Biochemist: The target is an immunoglobulin domain-containing protein from an unclassified Flavobacterium, possibly just one domain of it: SPQARTDTVNTITSAIGGSTTLTMYEDGRFTPDETFQWYKNNFIILGATSRQYMLTNLKASDSGVYTCKAYHTTNPDMSPLVLEREPLTLNVINCTPIVGTIIVVR

The starting antibody Fv, with heavy (HC) and light (LC) chains each numbered sequentially, is: VH: EVQLVESGGGLVQPGGSLRLSCAASGFTSSRVSIHWVRQAPGKGLEWIGEIRPGVELTNVHEKFKDRFTISVDKAKNSAYLQMNSLRAEDTAVYYCTRSPPGFWNFVMLDVWGQGTLVTVSS VL: DIQLTQSPSSLSASVGDRVTITCRASESDSESINENLQWYQQKPGKAPKLLIYAASSLQSGVPSRFSGSGSGTDFTLTISSLQPEDFATYYCQQLDYSLTFGQGTKLEIK

Structure prediction before any mutation:
């Protein structure tokens, strides 16, 4: 298997109406022959085929568990090598951020 | 020259099956997605589903997933739409079309085939 | 699912006219940018042809009289000086969990 990479951000908490970016390969190192696919709660996110997936104008319904698979596709005679990101939990909450702190509003 | 050519359309009875072919030339399919879109006579465009041949992923709209299957033959650089349990409302021109890899949250269908007509009639 | 409503459903115009077609999206869950909308032209008996992607980017080979604008839920396609070859049906397209097309706008010669 390929050398495992450690992506460390596995939970993101964001406010409704805010923005966030989900990232595979946080160190920014990847080869040009890689392509990607993001999933939410095990469902494919159509068109989300880049290393980063940006969400804007966040709604509570954007909360979920996101995964991403990276594929090396330079050898058409072989199945692509696949590396899967550790799952990333996105919590979109109704809160008013204070500097350095997010206050959860239920 | 980048080109997609559909074939396999024709007349079929209700309840029947048909397999459409989409032959690709002039590009490598490893980084693109191939989509099937249909258009009933006098009506608008309706997305059926996609396949990403380089990563062997398919995604078929829930409306069709119990009757339609999308597949690829990499050796022939071709995609297929298998349609089963056909109904009169499946009568349409069926297009294959391509989306390149690229922009965040985009599917842009930049190359289209000429279409193949499927008629479902007794 | 997202729904795309185009206005008008049809229109008649003369060569040389400035034409504007709108596409309004129902609410979508999230988008990375306000520019996730494509425009296509379809002539009778032909496959659709991509004109505009990412709301405002002109596809290669498309004449500069075509332009797109808009953000959020409201988008427009403009033809600045209508030509005889522009009489066609125009579709907008966006994605959510599936790929959705508007119902189409038929542009006819007056």
């Amino acid at each position: 298997s390929p050398q495992a990479r450690t992506d460390t951000v596995n939970t993101i908490t964001s406010a409704i109406g805010g923005s966030t970016t989900l990232t595979m390969y946080e160190d920014g190192r990847f080869t040009p022959d890689e392509t990607f696919q993001w999933y939410k709660n095990n469902f494919i996110i159509l068109g989300a085929t880049s290393r980063q997936y940006m969400l804007t104008n966040l709604k509570a319904s954007d909360s979920g568990v996101y995964t991403c698979k990276a594929y090396h596709t330079t050898n058409p005679d072989m199945s692509p090598l696949v590396l899967e990101r550790e799952p990333l939990t996105l919590n979109v909450i109704n809160c008013t951020p204070i500097v350095g702190t997010i206050i959860v509003v239920r | 020259e980048v080109q997609l050519v559909e074939s396999g359309g024709g007349l079929v009875q209700p309840g029947g099956s048909l397999r459409l072919s989409c032959a690709a030339s002039g590009f490598t399919s490893s980084r693109v997605s191939i989509h099937w879109v249909r258009q009933a006579p006098g009506k608008g465009l309706e997305w059926i589903g996609e396949i990403r041949p380089g990563v062997e992923l398919t995604n078929v709209h829930e409306k069709f997933k119990d009757r339609f299957t999308i597949s690829v033959d990499k050796a022939k650089n071709s995609a297929y739409l298998q349609m089963n349990s056909l109904r009169a409302e499946d009568t349409a021109v069926y297009y294959c079309t391509r989306s390149p890899p690229g922009f965040w949250n985009f599917v842009m269908l930049d190359v289209w085939g000429q279409g193949t007509l499927v008629t479902v009639s007794s | 699912d997202i729904q795309l409503t185009q206005s008008p459903s049809s229109l008649s115009a003369s060569v040389g006219d400035r034409v504007t077609i709108t596409c309004r999206a129902s609410e979508s869950d999230s988008e990375s940018i306000n520019e996730n909308l494509q425009w296509y032209q379809q002539k009778p008996g032909k496959a659709p042809k991509l004109l505009i992607y990412a709301a405002s980017s002109l596809q290669s080979g498309v004449p500069s009289r075509f332009s797109g604008s808009g953000s959020g839920t409201d988008f427009t396609l403009t033809i600045s000086s209508l030509q005889p070859e522009d009489f066609a049906t125009y579709y907008c397209q966006q994605l959510d969990y599936s790929l959705t097309f508007g119902q189409g706008t038929k542009l006819e010669i007056k």

Where does it sit?

Structural biologist: Mainly across the target's strand around T35 and Q37, the loop from F43 to S50, and nearby Y53. Every structure here is computed, and every verdict on binding comes from those models rather than from measurement.

Biochemist: The first trial swaps N to G at position 105, in HC CDR3.

Structural biologist: The asparagine lies against target Y53. With glycine, the antibody is predicted to bind worse, and no reliable pose emerges. Losing the side chain and loosening the loop could both contribute.

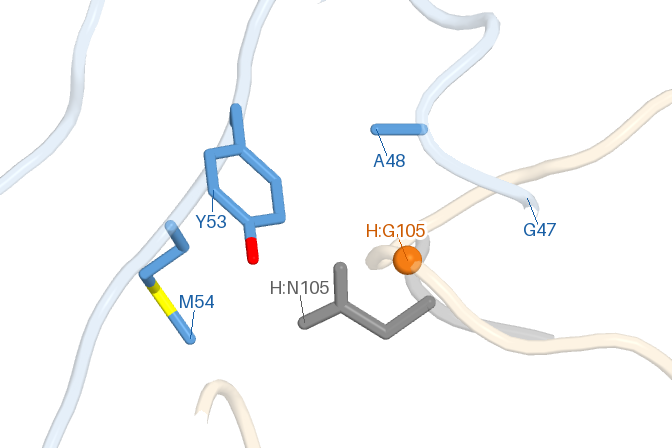
HC N to G at position 105, with the old side chain gray, the new residue orange, and target G47, A48, Y53 and M54 blue. Dashes in these pictures mark polar contacts in a single prediction; the text goes by what most predictions agree on, which may be fewer bonds.

Biochemist: What about V to I at position 55, in HC CDR2?

Structural biologist: The valine rests on target Y71. This variant is predicted to bind better and becomes the parent sequence. Isoleucine keeps that contact, and HC N105 gains one with target A48. The extra carbon probably fits the aromatic ring more snugly.

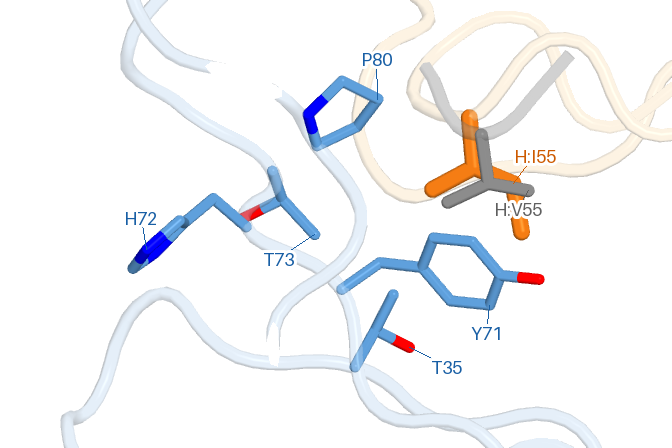
HC V to I at position 55, near target T35 and Y71.

Biochemist: And E to F at position 31, in LC CDR1?

Structural biologist: The glutamate only grazes target I45, Y53 and L55. Predicted binding is about the same, so the parent sequence stays. Phenylalanine meets target K40 and I45, and LC Y97 reaches target F43, but HC N105 leaves target A48. These changes may cancel out.

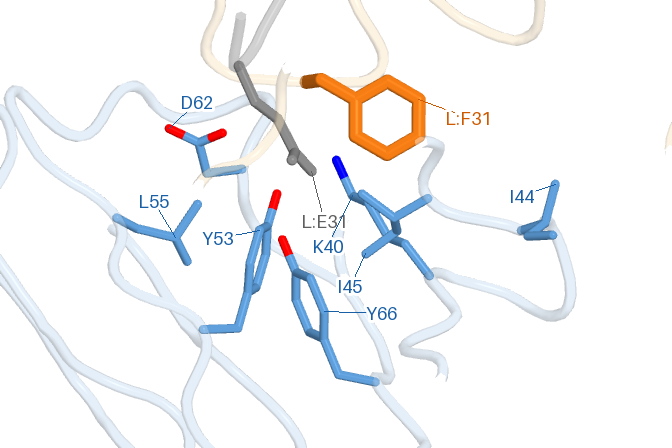
LC E to F at position 31, near target K40, I45 and Y53.

Biochemist: Two HC CDR2 swaps together: E to G at position 50 and R to Y at position 52?

Structural biologist: E50 sits against target L46. R52 hydrogen-bonds to target T35, Q37 and the F36 backbone, and leans on T49. The pair is predicted to bind far worse, with no dependable docking. Tyrosine is unlikely to reproduce arginine's bonding network, and glycine removes a surface beside L46, but their effects can't be separated.

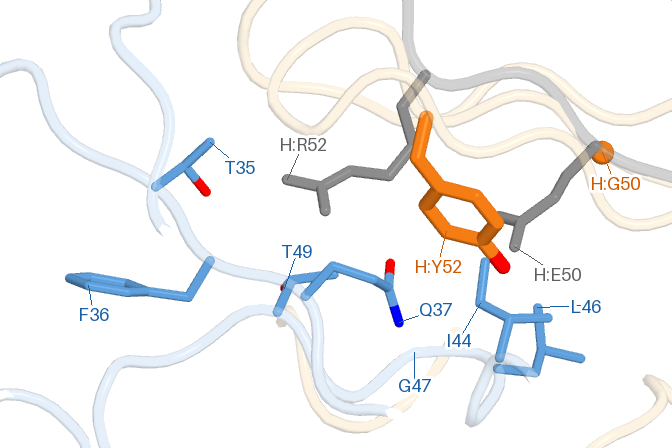
An overlay of HC E to G at position 50 and R to Y at position 52, with target T35, F36, Q37 and L46.

Biochemist: How does N to M at position 59 of HC CDR2 fare?

Structural biologist: The asparagine touches target I44. Methionine is predicted to bind worse. It still touches I44, while HC N105 loses target A48. A greasier residue might seem suited to isoleucine, and the contacts don't clearly explain the drop.

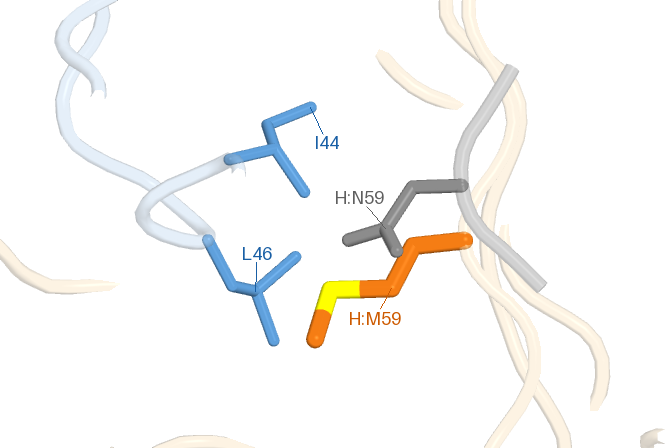
HC N to M at position 59, beside target I44 and L46.

Biochemist: In LC CDR3, L to Y at position 99?

Structural biologist: This leucine is among several antibody residues surrounding target L46. The variant is predicted to bind far worse, and its placement is uncertain. A larger, rigid ring probably crowds the space L46 occupies.

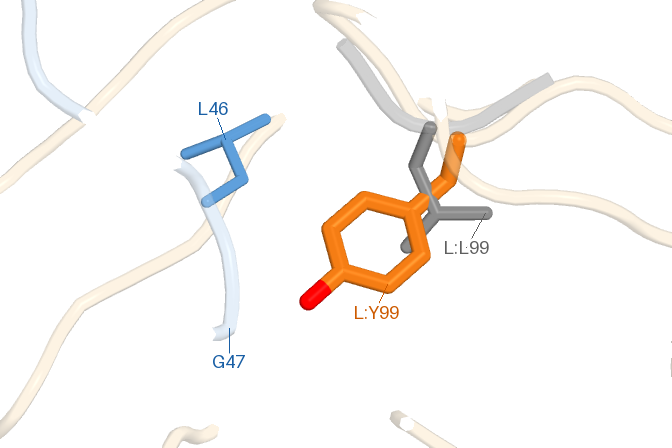
LC L to Y at position 99, with target L46 and G47.

Biochemist: Back in LC CDR1, what about E to R at position 31?

Structural biologist: Again the glutamate just skims target I45, Y53 and L55. Arginine is predicted to bind better and enters the parent sequence. It hydrogen-bonds to the target's L46 backbone and to Y53, also lying against that ring. HC N105 gains a bond to the target's Q52 backbone and LC S30 to its T56 backbone, though HC W104 leaves target M54. Arginine's reach and hydrogen-bond donors likely suit the exposed backbone oxygen at L46.

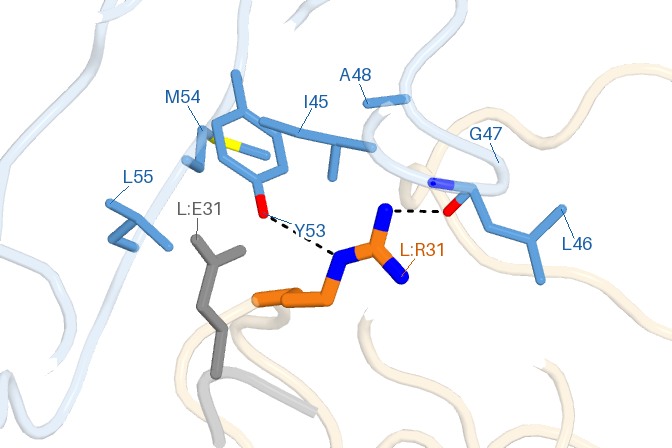
An overlay of LC E to R at position 31, with target L46 and Y53.

Biochemist: And HC E to V at position 50?

Structural biologist: The glutamate flanks target L46. The antibody is now predicted to bind far worse. Valine hardly reaches L46, the pose shifts, and HC G102 and N105 lose contacts with target S50, A48 and Q52. A short, branched side chain apparently can't replace glutamate here, however hydrophobic it is.

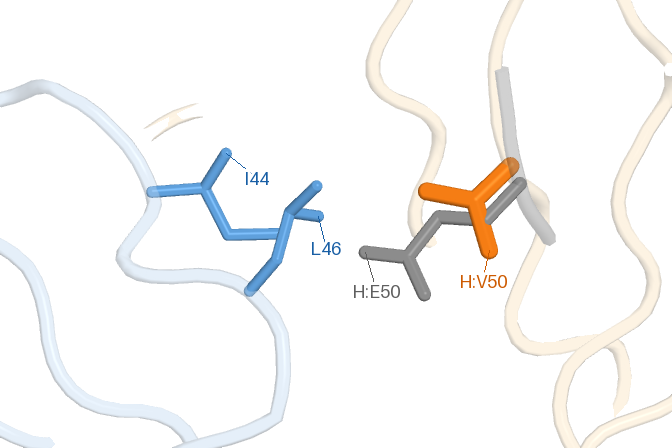
HC E to V at position 50, near target I44 and L46.

Biochemist: What happens with LC R to Y at position 31?

Structural biologist: The arginine bonds to target Y53 and the L46 backbone. Tyrosine is predicted to bind worse. It merely brushes target I45, Y53, M54 and D62, and LC S30 loses a bond to the target's T56 backbone. As with phenylalanine, bulk seems no substitute for arginine's hydrogen bonds.

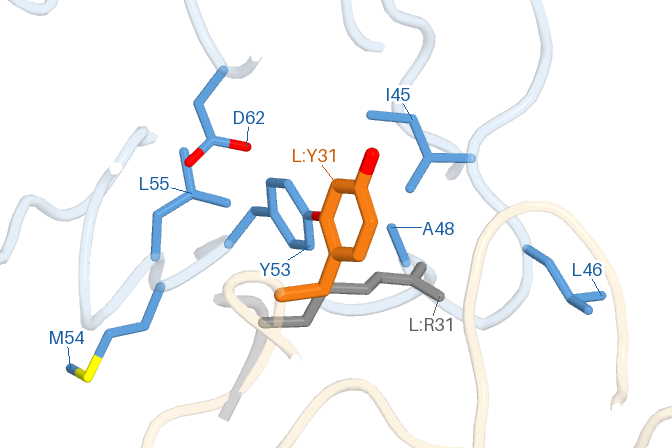
LC R to Y at position 31, among target I45, L46, Y53 and D62.

Biochemist: Now HC I to F at position 55, with S to A at position 30 in LC CDR1?

Structural biologist: I55 rests on target Y71. S30 touches target L55 and hydrogen-bonds to D62 and the backbone of T56 and N57. Together the swaps are predicted to bind far worse. Phenylalanine contacts target T35, Y71 and T73, but alanine only skims K59 and D62. HC L57 trades target Q37 and I44 for Y71, and HC G102 loses its bond to target S50. Either the missing hydroxyl or the bulkier ring could be responsible.

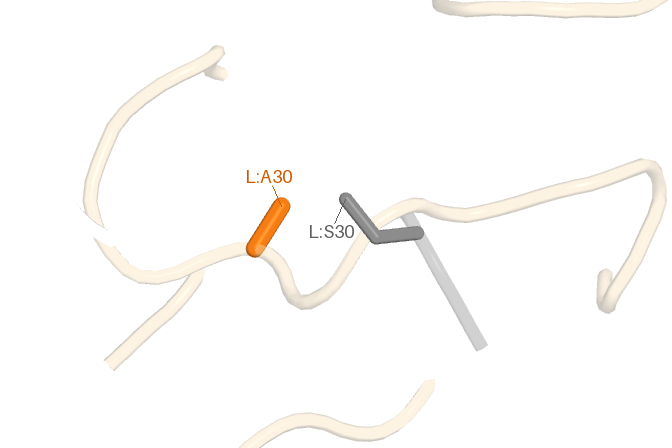
An overlay of LC S to A at position 30, with no target residue close enough to draw.

Biochemist: What of LC I to N at position 33, in CDR1, with Y to S at position 97, in CDR3?

Structural biologist: I33 contacts target M54, and Y97 contacts target K40 and F43. This combination is predicted to bind better, so both join the parent sequence. N33 just grazes target T56, while S97 settles against I44. LC D96 gains a backbone-to-backbone bond with target L46, and LC S30 another bond to T56. HC L57 leaves target I44, and LC R31 loses its bond to Y53. Trimming bulk may let the loops approach more closely, though neither swap can be credited alone.

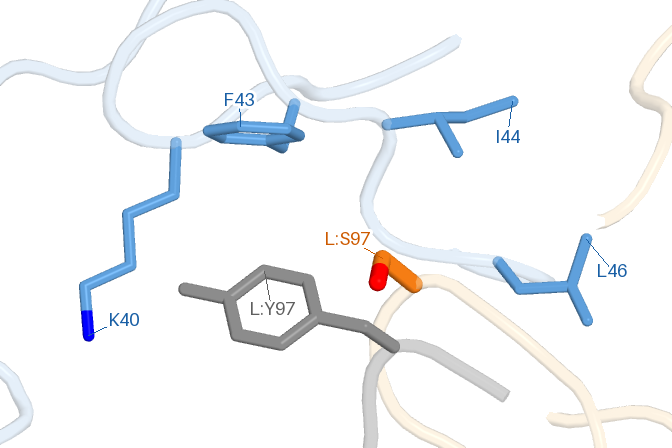
LC Y to S at position 97, near target K40, F43, I44 and L46.

Biochemist: In HC CDR3, F to I at position 103?

Structural biologist: The phenylalanine has only a glancing contact with target S50. Predicted binding is essentially unchanged, and the swap isn't kept. Isoleucine makes no consistent contact, so this side chain probably contributes little.

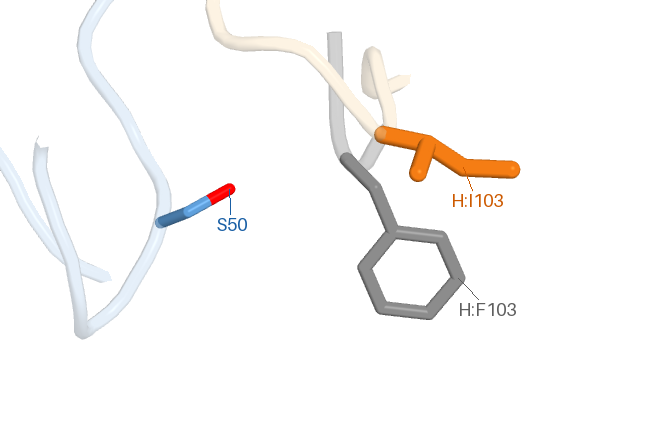
HC F to I at position 103, near target S50.

Biochemist: And S to G at position 30, in HC CDR1?

Structural biologist: This serine lightly brushes target T73. The variant is predicted to bind about as well, leaving the parent sequence as it is. Glycine brushes T73 too, suggesting the hydroxyl does little here.

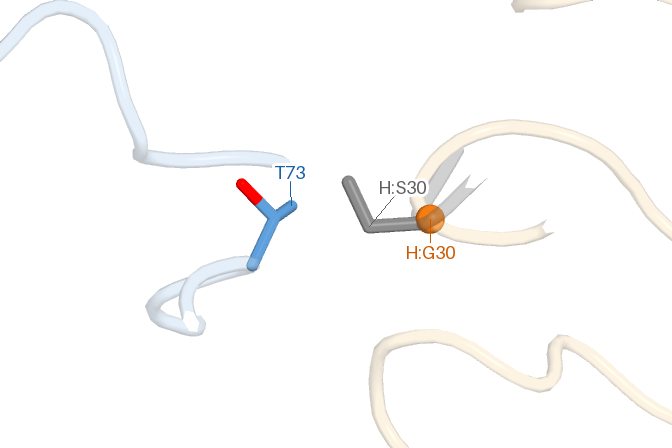
HC S to G at position 30, near target T73.

Biochemist: How about N to G at position 34, in LC CDR1?

Structural biologist: The asparagine hydrogen-bonds to target N57. The prediction is a tie, so asparagine stays. Glycine loses that bond and only skims target T56. The bond may be worth little because water can satisfy the same groups.

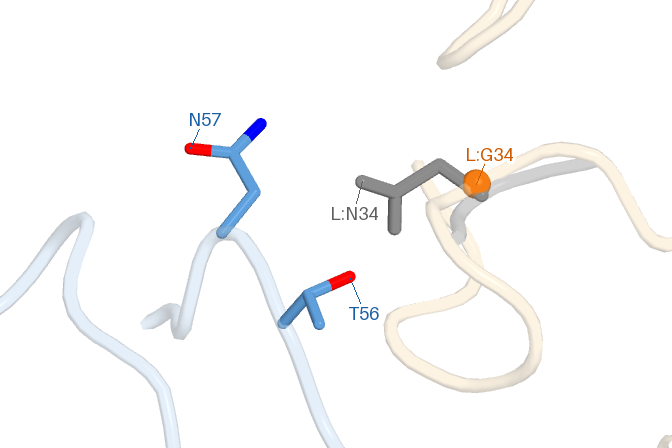
LC N to G at position 34, beside target T56 and N57.

Biochemist: What about L to Y at position 95, in LC CDR3?

Structural biologist: This leucine also presses against target L46. Tyrosine is predicted to bind far worse, with no trustworthy pose. As at LC position 99, the space around L46 seems too tight for a ring.

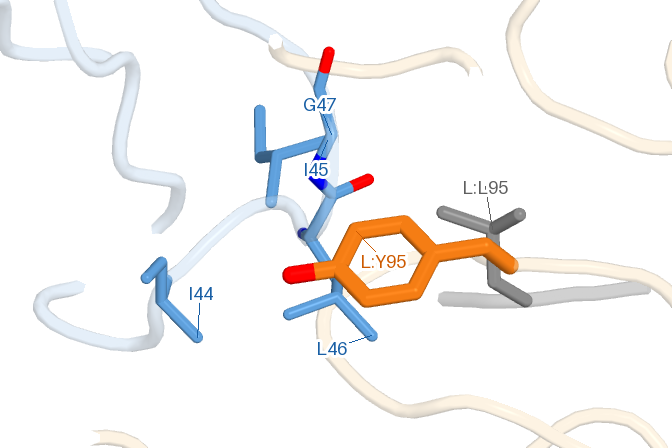
An overlay of LC L to Y at position 95, with target I45, L46 and G47.

Biochemist: And HC N to L at position 105, with LC L to W at position 95?

Structural biologist: N105 now lies against target A48 and Y53, hydrogen-bonding to the S50 side chain and the backbone of T49, S50 and Q52. L95 touches target L46. The double swap is predicted to bind far worse and has no convincing placement. Leucine's side chain can't hydrogen-bond, and tryptophan probably crowds L46. Either might be enough.

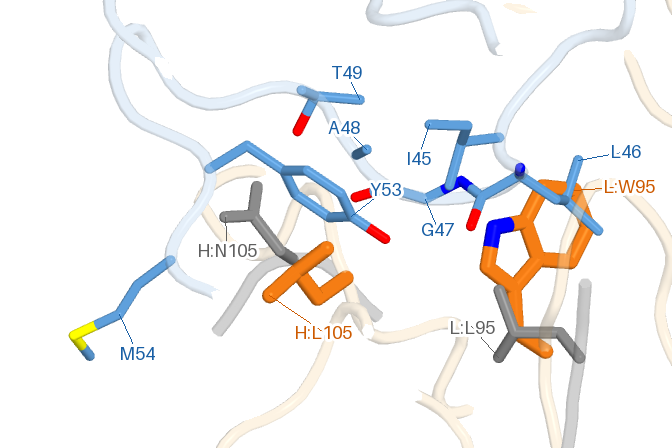
An overlay of HC N to L at position 105 and LC L to W at position 95, with target L46, A48, T49 and Y53.

Biochemist: Within LC CDR1, S to A at position 30 and N to L at position 34?

Structural biologist: S30 touches target L55 and bonds to T56, K59 and D62, while N34 bonds to target N57. These swaps are predicted to bind worse. Alanine keeps only a backbone bond with T56, and leucine finds no lasting partner, although LC R31 regains its bond to target Y53. Since glycine is tolerated at 34, the lost hydroxyl is the likelier cause, but leucine could carry its own cost.

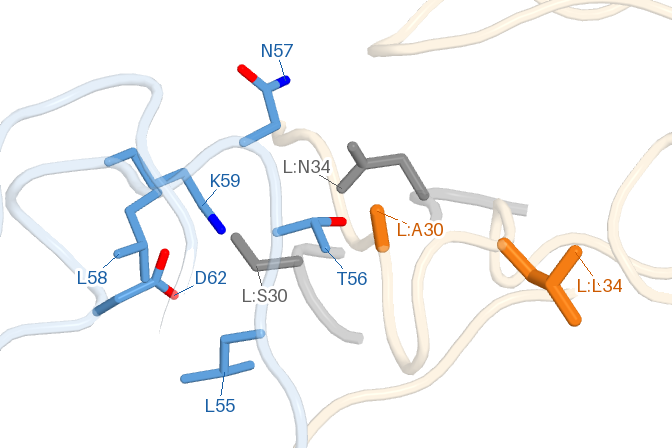
LC S to A at position 30 and N to L at position 34, near target T56, N57, K59 and D62.

Biochemist: What about F to I at position 106 in HC CDR3, with LC S to R at position 30?

Structural biologist: F106 makes a backbone-to-backbone bond with target G47, and S30 has its network with target T56, K59 and D62. The variant is predicted to bind far worse. Isoleucine loses steady contact. Arginine keeps the T56 bonds and forms a salt bridge with D62, but sits near the like-charged K59. LC E27 pairs with K59, while LC S28 and D96 lose backbone bonds to target K59 and L46. Charge repulsion or a reshaped HC loop could outweigh the new salt bridges.

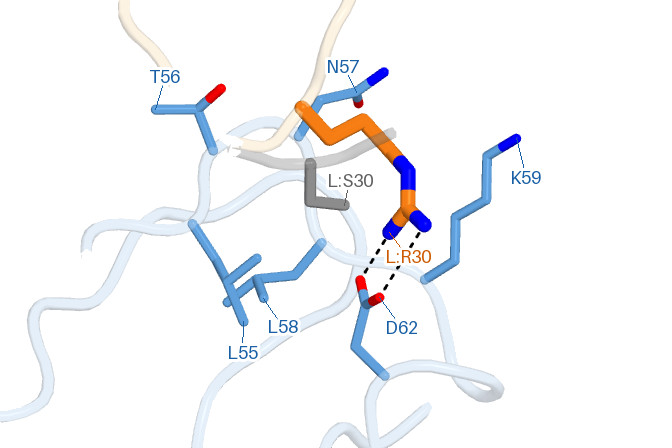
LC S to R at position 30, near target T56, K59 and D62.

Biochemist: Which design comes out best overall?

Structural biologist: The one carrying HC V to I at position 55, plus LC E to R at position 31, I to N at position 33 and Y to S at position 97. It is predicted to bind far better than the start, with a confidently modelled interface: VH: EVQLVESGGGLVQPGGSLRLSCAASGFTSSRVSIHWVRQAPGKGLEWIGEIRPGIELTNVHEKFKDRFTISVDKAKNSAYLQMNSLRAEDTAVYYCTRSPPGFWNFVMLDVWGQGTLVTVSS VL: DIQLTQSPSSLSASVGDRVTITCRASESDSRSNNENLQWYQQKPGKAPKLLIYAASSLQSGVPSRFSGSGSGTDFTLTISSLQPEDFATYYCQQLDSSLTFGQGTKLEIK

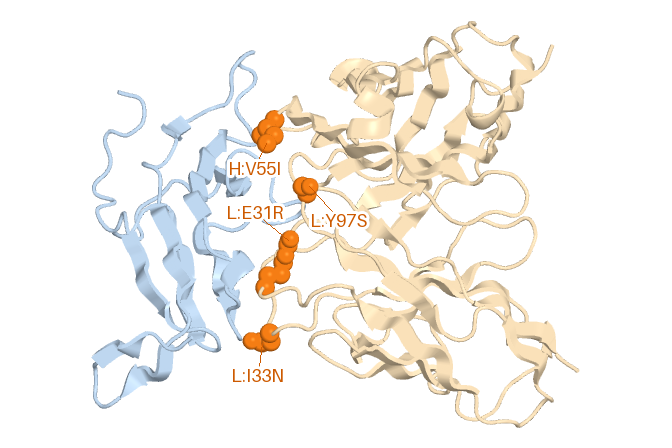
The whole final complex, target pale blue and antibody pale orange, with side chains that differ from the start as orange spheres.

Biochemist: So what does this target want from a binder?

Structural biologist: The predictions favor a close fit around target L46, formed by HC W47 and E50 and leucines at LC 95 and 99. They also favor polar groups that reach the target's backbone: arginine at LC 31, asparagine at HC 105 and, on evidence from paired swaps, arginine at HC 52 and serine at LC 30. Isoleucine at HC 55 suits target Y71, and the smaller polar pair of LC N33 and S97 is preferred. HC 30, HC 103 and LC 34 look more forgiving. They disfavor aromatic rings at LC 95 and 99, a shorter side chain at HC 50, methionine at HC 59, and trading well-placed hydrogen bonds for hydrophobic bulk.